Student: The target is Ribonuclease VapC from Actinomycetota, possibly one domain of it.
Target sequence: MGAVALDASVLIGLLGAGDAHHSRAITELRARAAREDRLLLVASAYAEVLVGPMRRGHEGIVDGFVRDSRTEVVPVDAELARSAARLRARHRSLRLPDALVLACAHRHEAELLTFDDRLRRIARECRA
Starting nanobody: EVQLVESGGGLVQAGGSLRLSCVASGIIIGGRMLAWYRQPPGNERDWVATIVGDLIFYADSVKGRFTVSRDNAKNTLYLQMNSLEPEDTATYYCWDDEDDIWGQGTLVTVSS

Tutor: Every structure and outcome we discuss is a model's prediction; none was measured in an experiment.

Student: How would you describe the impact of Asp54Ser on binding, numbering straight along the nanobody chain?

Tutor: Strongly negative, most likely. Asp54, in CDR2, packs against the target's Arg30 and forms a salt bridge with it. Serine is shorter and uncharged, so losing that charge pairing probably hurts. The model finds no reliable pose for the variant, so its new contacts can't be read. The starting sequence remains the working design.

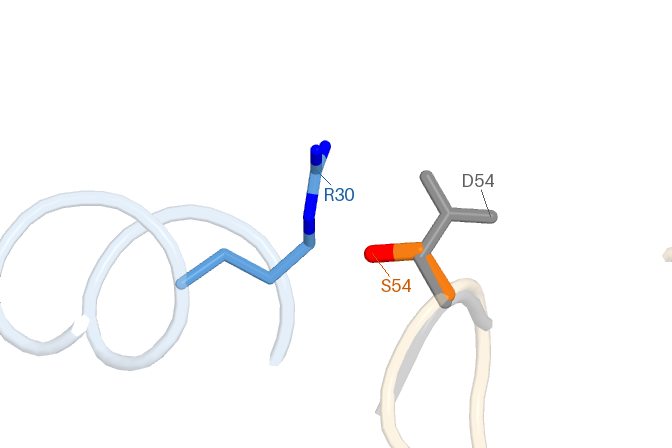
Close-up of Asp54Ser laid onto the earlier design's pose, with the old side chain gray, the new one orange and the target's Arg30 blue. Each close-up shows one of several predicted models, with close polar atoms joined by dashes; only those that persist from model to model count as bonds in the text.

Student: Would you expect Gly53Ala/Asp54Asn/Phe57Tyr/Asp100Lys to help this binder engage the target?

Tutor: No, it should hinder engagement severely. In the working design, CDR2's Phe57 packs on target Ile61, Gly64, Phe65 and Asp68, while Asp54 pairs with Arg30. Gly53 only grazes Ile26, and CDR3's Asp100 only grazes His58. Asparagine can't keep the charge pairing, which may contribute, but four mutations arrive together and no dependable pose emerges to separate them. All four are dropped.

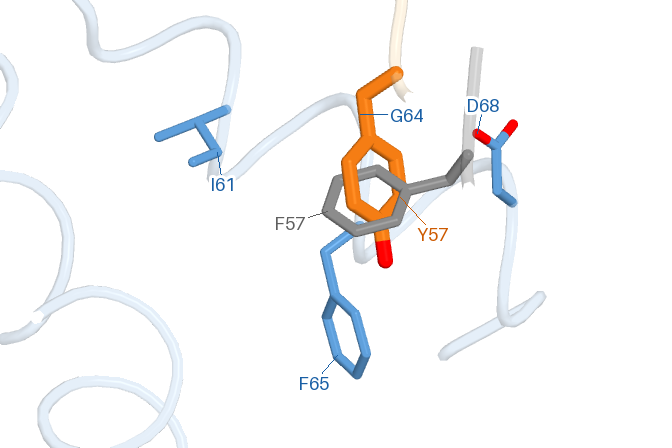
Close-up of Phe57Tyr, with the target's Ile61, Gly64, Phe65 and Asp68.

Student: Is the Asp54Tyr/Trp95Thr/Asp97Tyr/Glu98Tyr variant worth pursuing for binding?

Tutor: No, it is predicted to bind far worse. Besides Asp54, this touches three CDR3 residues: Trp95 packs on target His58 and Ile61, Asp97 forms a salt bridge with Arg56, and Glu98 lightly meets Ala17 and Gly18. Two acids that pair with target arginines disappear, a plausible cause, though the blame can't be divided. The predicted pose is too uncertain to show what the new residues do. The start stays in place.

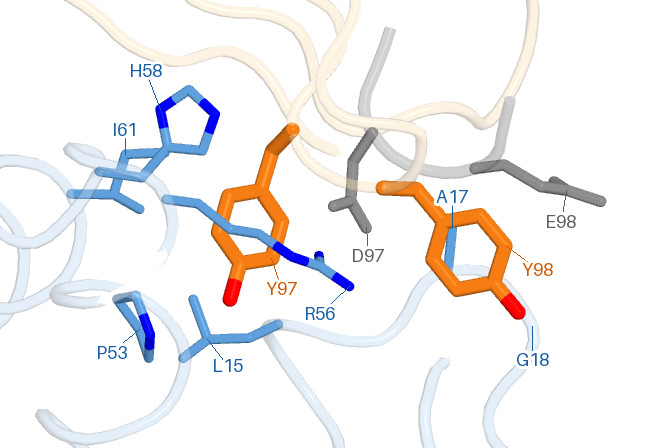
Close-up of Asp97Tyr and Glu98Tyr, with the target's Leu15, Ala17, Gly18, Pro53, Arg56, His58 and Ile61.

Student: Is the Gly31Asp/Met33Leu/Tyr58Arg/Asp97Asn variant an improvement over the running best for binding the target?

Tutor: Yes, a predicted improvement. In CDR1, residue 31 goes from grazing target His22 to a backbone hydrogen bond with it, plus packing on Ile26. Leu33 keeps Met33's contact with Leu15 and adds Ile61. Arg58, in CDR2, still only grazes Asp68, as Tyr58 did.

Asn97 gives up the salt bridge with Arg56, but its side chain hydrogen-bonds to Arg56 and to Leu15's backbone. Its own backbone also bonds to Arg56, and it packs on Ala17. Those added contacts may explain the gain, but no single mutation can claim it. All four carry forward.

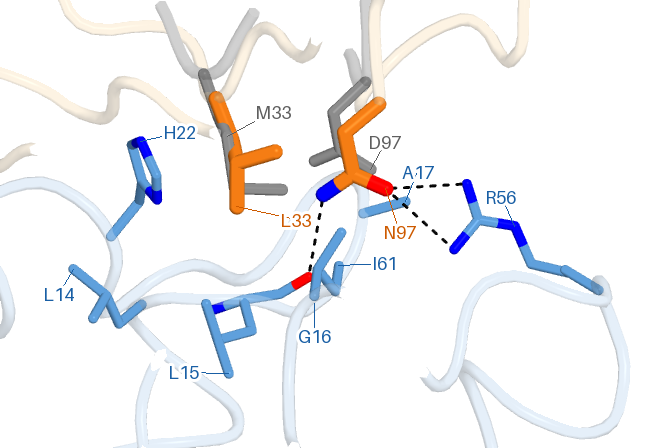
Close-up of Asp97Asn and Met33Leu, with the target's Leu14, Leu15, Gly16, Ala17, His22, Arg56 and Ile61.

Student: True or false: compared with the running best, Asp31Gln/Leu33Lys/Gly53Tyr/Trp95Tyr changes binding to the target very little.

Tutor: False; binding is predicted to deteriorate greatly. Leu33 sits against target Leu15 and Ile61, and a charged lysine is probably a poor replacement there. Trp95 now packs on Arg56, His58 and Ile61 and hydrogen-bonds to His58; Asp31 has its His22 and Ile26 contacts, and Gly53 does little. With no trustworthy pose, the four effects stay tangled. None is kept.

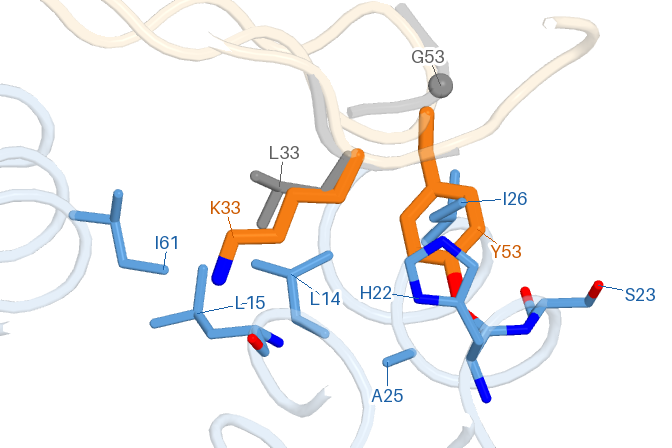
Close-up of Leu33Lys and Gly53Tyr laid onto the earlier design's pose, with the target's Leu14, Leu15, His22, Ser23, Ala25, Ile26 and Ile61.

Student: How would you describe the impact of Leu33Thr alone on binding?

Tutor: Strongly negative, most likely. Thr33's side chain gains a hydrogen bond to Leu15's backbone, but the packing on Leu15 and Ile61 goes. Trp95 also loses Arg56, while Arg32 and Glu98 pick up Ala17 and Glu98 bonds to Gly18's backbone. Threonine is smaller and more polar than leucine, so the lost hydrophobic contact probably costs more than the new bonds repay. Leu33 stays.

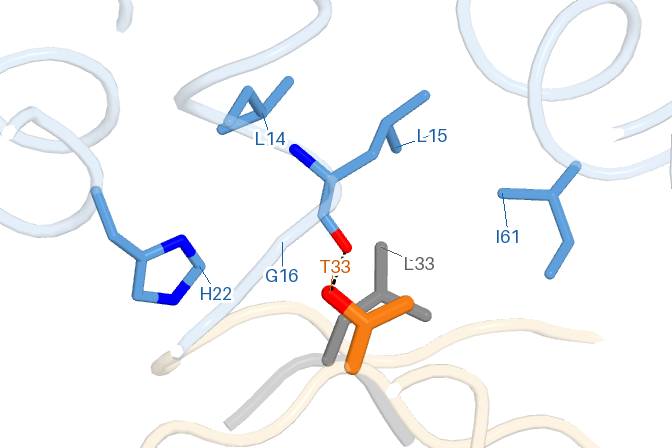
Close-up of Leu33Thr, with the target's Leu14, Leu15, Gly16, His22 and Ile61.

Student: Would you expect Asp31Arg to help this binder engage the target?

Tutor: No, it should hinder engagement, though less drastically. Arg31 keeps the backbone hydrogen bond to target His22 but trades Ile26 packing for a hydrogen bond to Ser23. Elsewhere, Trp47 loses Gly60 and Trp95 loses Arg56, while Glu98 and Asp100 gain hydrogen bonds to Ala17's backbone and His58. The binder's Lys63 also comes near Arg70, a like charge. The lost packing probably outweighs the new bonds. Asp31 remains.

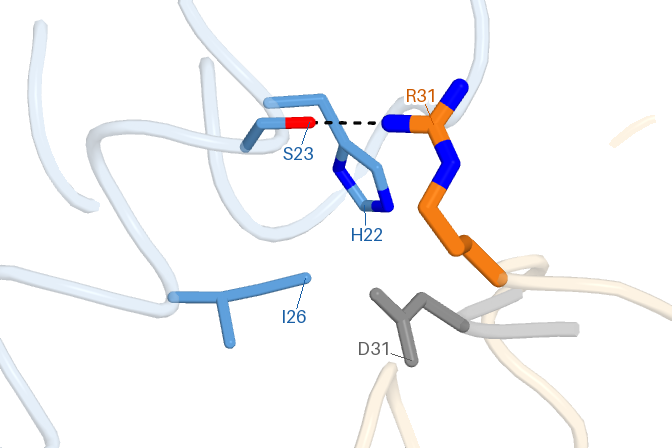
Close-up of Asp31Arg, with the target's His22, Ser23 and Ile26.

Student: Is the Leu33Trp/Val52Phe/Trp95Asp/Asn97Ser variant worth pursuing for binding?

Tutor: No, it is predicted to bind far worse. All four positions are busy in the working design: Leu33 on Leu15 and Ile61, CDR2's Val52 on Leu14 and Ile26, Trp95 on Arg56, His58 and Ile61, and Asn97 bonding to Leu15 and Arg56. Replacing a broad aromatic with a small charged aspartate at 95 is one likely problem, but nothing isolates it, and the modelled pose is unreliable. The working design is unchanged.

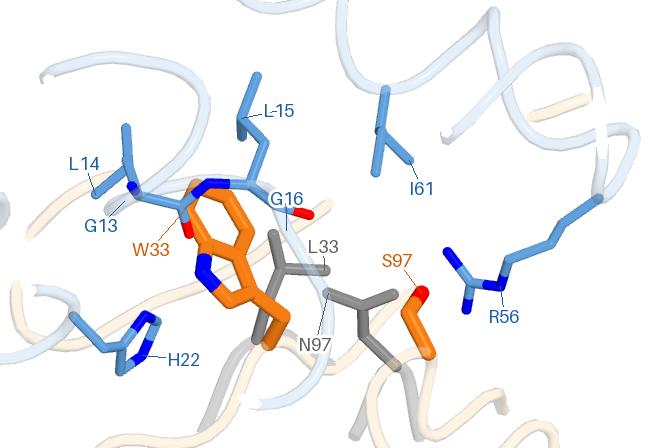
Close-up of Leu33Trp and Asn97Ser laid onto the earlier design's pose, with the target's Gly13, Leu14, Leu15, Gly16, His22, Arg56 and Ile61.

Student: Is the Val52Lys variant an improvement over the running best for binding the target?

Tutor: No, it's a large step backward by prediction. Val52 packs on target Leu14 and Ile26, both hydrophobic. Lysine brings a positive charge to that greasy spot, which probably accounts for the loss, although the model offers no firm pose to confirm it. Val52 stays.

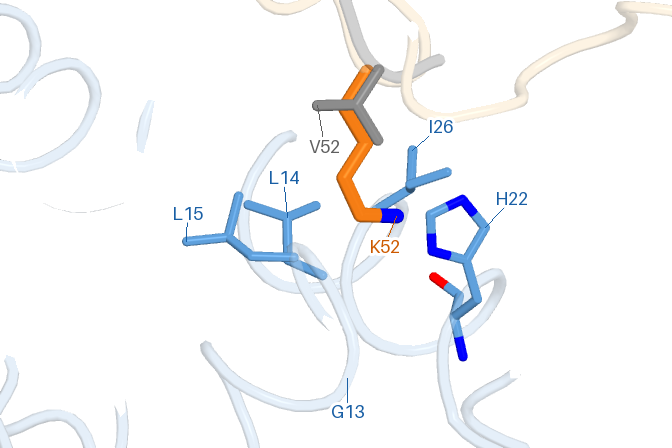
Close-up of Val52Lys laid onto the earlier design's pose, with the target's Gly13, Leu14, Leu15, His22 and Ile26.

Student: True or false: compared with the running best, Arg58Glu changes binding to the target very little.

Tutor: False; binding is predicted to improve. Arg58 merely grazes target Asp68, whereas Glu58 makes a hydrogen bond to it through its backbone. Nearby, Leu55 now packs on Leu14 and Phe57 regains Ile61. Glutamate and Asp68 are both negative, so charge attraction can't be the reason; the extra neighboring packing may be. Glu58 joins the working design.

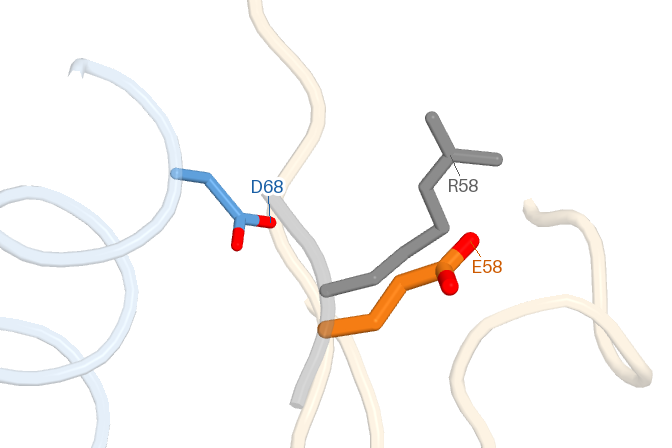
Close-up of Arg58Glu, with the target's Asp68.

Student: How would you describe the impact of Arg32Pro/Leu33Phe/Val52Asn/Asn97Tyr on binding?

Tutor: Strongly negative, most likely. Arg32 only brushes target His22, but Leu33, Val52 and Asn97 all hold real contacts. Asparagine puts a polar group where Val52 meets Leu14 and Ile26, a probable weakness. Still, the mutations come as a set and leave no clear pose, so the damage can't be assigned. All are set aside.

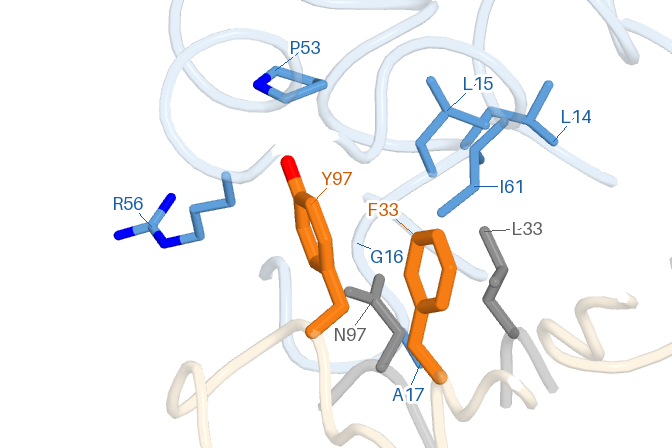
Close-up of Leu33Phe and Asn97Tyr, with the target's Leu14, Leu15, Gly16, Ala17, Pro53, Arg56 and Ile61.

Student: Would you expect Glu98Trp to help this binder engage the target?

Tutor: No, predicted engagement seems unaffected. Glu98 lightly touches Ala17 and Gly18; Trp98 packs on both and on His22. Thr50 gains Ile61, while Lys63 ends up near the like-charged Arg67. The contacts don't settle why the added packing brings no benefit. Glu98 is retained.

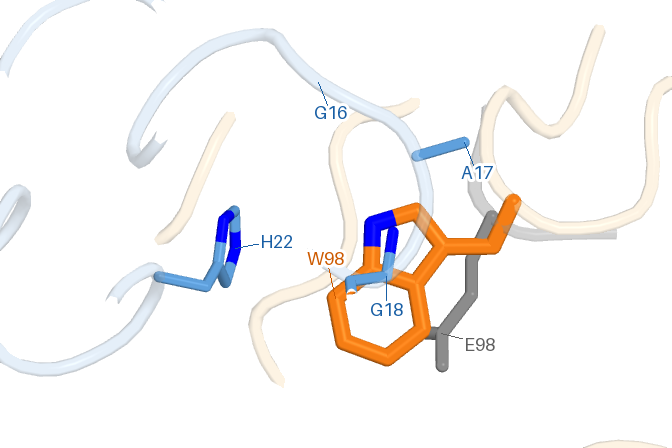
Close-up of Glu98Trp, with the target's Gly16, Ala17, Gly18 and His22.

Student: Is the Arg32Lys/Gly53Tyr/Asn97Arg/Asp100Asn variant worth pursuing for binding?

Tutor: No, it is predicted to bind far worse, and the binder sits differently on the target. Tyr53 does pack on Leu14, His22 and Ile26. But Arg97 loses Asn97's bonds to Leu15 and Arg56, and lands on Gly64 near Arg67, where two positive charges probably repel. Asp100's salt bridge with Arg56 vanishes too, and neither Lys32 nor Asn100 holds a lasting contact. The combination hides each mutation's share. None is adopted.

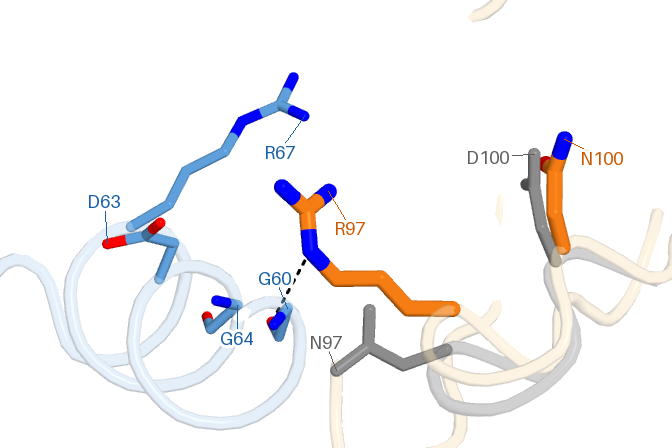
Close-up of Asn97Arg and Asp100Asn with the old binder laid onto the new pose, showing the target's Gly60, Asp63, Gly64 and Arg67.

Student: Is the Asp31Asn/Leu33Phe/Leu55Met/Glu58Tyr variant an improvement over the running best for binding the target?

Tutor: No, it's a large predicted step backward. Phe33 keeps Leu15 and Ile61, and Met55 keeps Leu14 and adds Ile26. Asn31, however, loses His22 and Ile26, and Tyr58 loses Asp68. Trp95 and Asn97 each give up a contact with Arg56. The losses at 31 and 58 may matter most, but that is only a guess from a joint change. The working design holds.

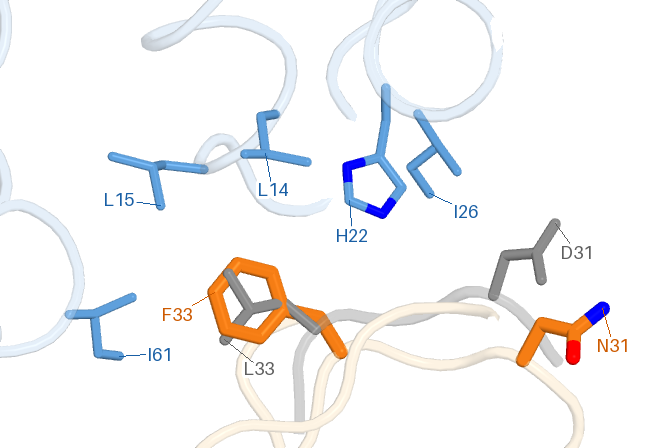
Close-up of Leu33Phe and Asp31Asn, with the target's Leu14, Leu15, His22, Ile26 and Ile61.

Student: True or false: compared with the running best, Leu55Phe changes binding to the target very little.

Tutor: False; binding is predicted to improve. Leu55 packs on target Leu14, and Phe55 reaches Leu29 as well. Val52 loses Ile26 and Glu58 now lies near the like-charged Asp68, yet the larger aromatic's added hydrophobic contact probably pays for both. Phe55 is carried forward.

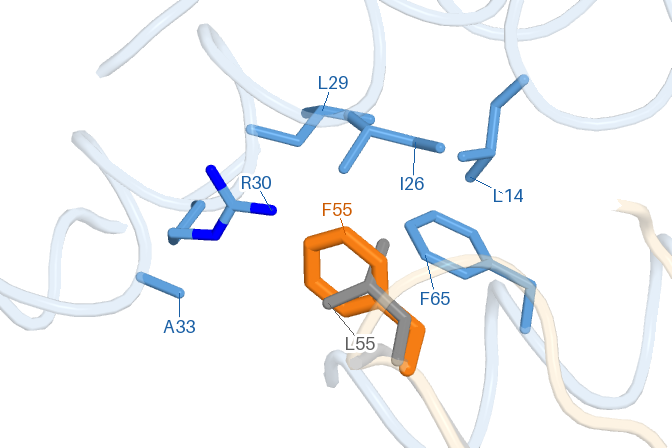
Close-up of Leu55Phe, with the target's Leu14, Ile26, Leu29, Arg30, Ala33 and Phe65.

Student: How would you describe the impact of Asp54Glu on binding?

Tutor: Negligible, most likely. Glu54 preserves the salt bridge with target Arg30 and packs on it too. Phe55 shifts from Leu14 to Ile26 and Arg30. Keeping the negative charge probably explains the tolerance. Asp54 stays.

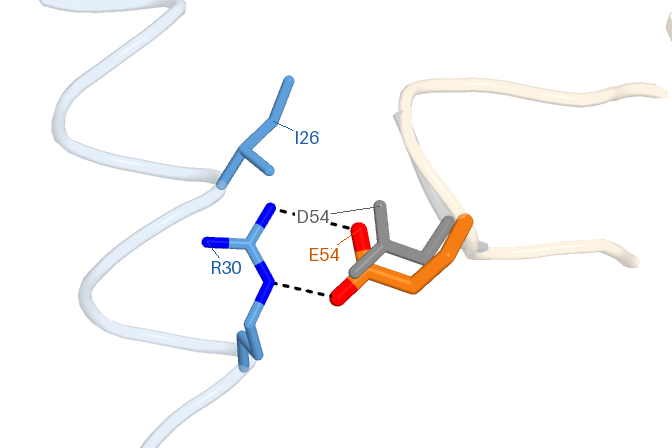
Close-up of Asp54Glu, with the target's Ile26 and Arg30.

Student: Would you expect Ala35Leu to help this binder engage the target?

Tutor: No, it should hinder engagement severely. Ala35, in CDR1, barely meets target Ile61. Leu35 packs on His58, and Asp100 gains a salt bridge with Arg56, but Asp31 loses both His22 and Ile26, and Leu33 loses Ile61. The bulkier side chain probably disturbs its neighbors. Ala35 remains.

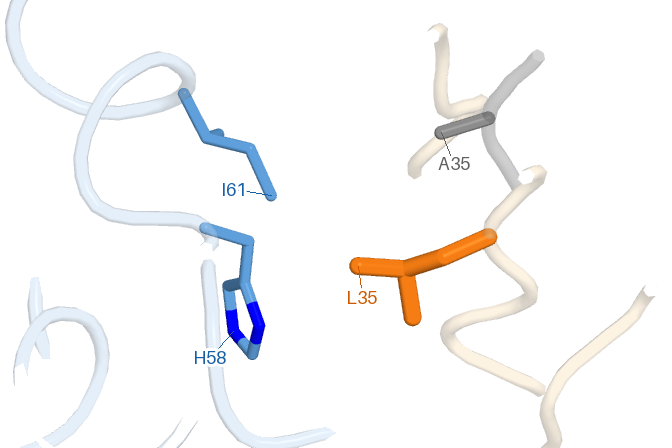
Close-up of Ala35Leu, with the target's His58 and Ile61.

Student: Is the Phe57Gln variant worth pursuing for binding?

Tutor: No, it is predicted to bind worse. Gln57 still packs on Gly64, Phe65 and Asp68 but loses Ile61. Phe55 swaps Leu14 for Phe65, Asp60 stops packing on Arg67, and Glu58 moves away from Asp68. A polar side chain probably suits Ile61 less than an aromatic one. Phe57 is kept.

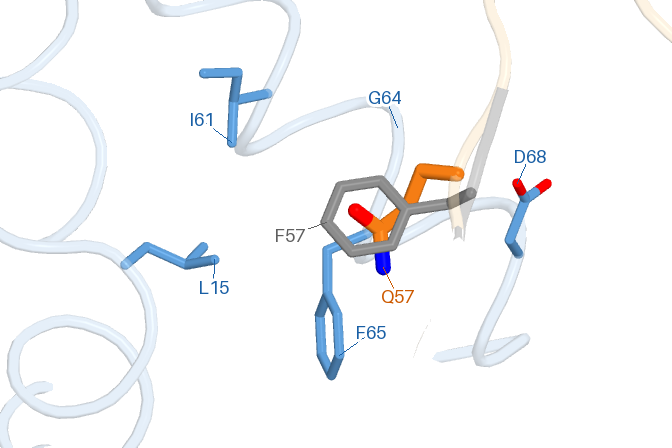
Close-up of Phe57Gln, with the target's Leu15, Ile61, Gly64, Phe65 and Asp68.

Student: Is the Arg32Ser/Thr50Ile/Phe57Asn/Trp95Gln variant an improvement over the running best for binding the target?

Tutor: No, it's a large step backward by prediction. Arg32 and Thr50 only graze His22 and Ile61, but Phe57 and Trp95 both pack broadly, and each gives way to a smaller polar residue. That lost aromatic surface is a likely cause, though the changes are pooled and the pose is unresolved. Nothing carries forward.

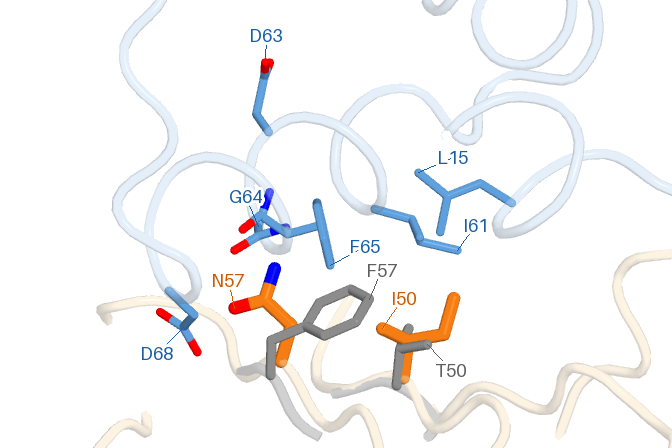
Close-up of Phe57Asn and Thr50Ile laid onto the earlier design's pose, with the target's Leu15, Ile61, Asp63, Gly64, Phe65 and Asp68.

Student: So which design ends up best?

Tutor: The one carrying Gly31Asp, Met33Leu, Leu55Phe, Tyr58Glu and Asp97Asn, predicted to bind far better than the start.
Final design: EVQLVESGGGLVQAGGSLRLSCVASGIIIGDRLLAWYRQPPGNERDWVATIVGDFIFEADSVKGRFTVSRDNAKNTLYLQMNSLEPEDTATYYCWDNEDDIWGQGTLVTVSS

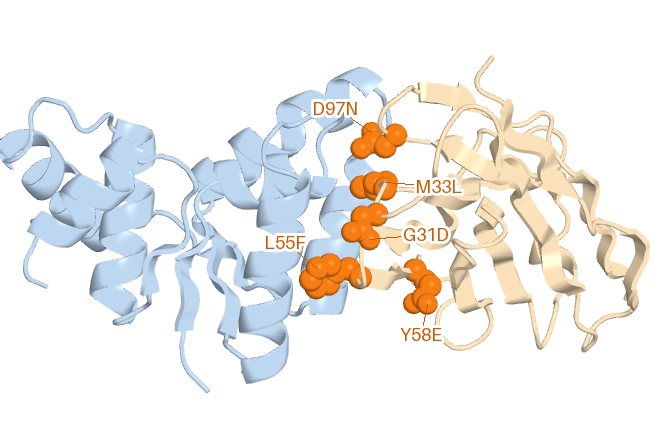
The whole final complex, with the target pale blue, the binder pale orange, and the side chains that differ from the start as orange spheres.

Student: What does this target want from a binder?

Tutor: The predictions favor hydrophobic side chains over its greasy patch: Leu33 on Leu15 and Ile61, Val52 and Phe55 on Leu14, and Phe57 on Ile61 and Phe65. Single changes warn against threonine at 33, lysine at 52 and glutamine at 57. Trp95 looks valuable on Arg56, His58 and Ile61, but its replacements were only ever tried in groups.

Position 54 wants a negative charge facing Arg30; aspartate and glutamate look equivalent, and serine fares far worse. Asp31 is favored over arginine, and Glu58 over arginine, though its side chain's role is unclear. Asn97 bonds well to Leu15 and Arg56, but it arrived with other mutations, so its own value is unproven. Keep 35 small; 98 seems tolerant, at least of tryptophan.

The framework also contributes, with Tyr37 and Trp102 on His58, Trp47 around Ile61, Asp60 pairing with Arg67 and Lys63 with Asp68, though none of these was varied. Above all, avoid placing charge or small polar groups against the hydrophobic patch, or removing the acid that faces Arg30.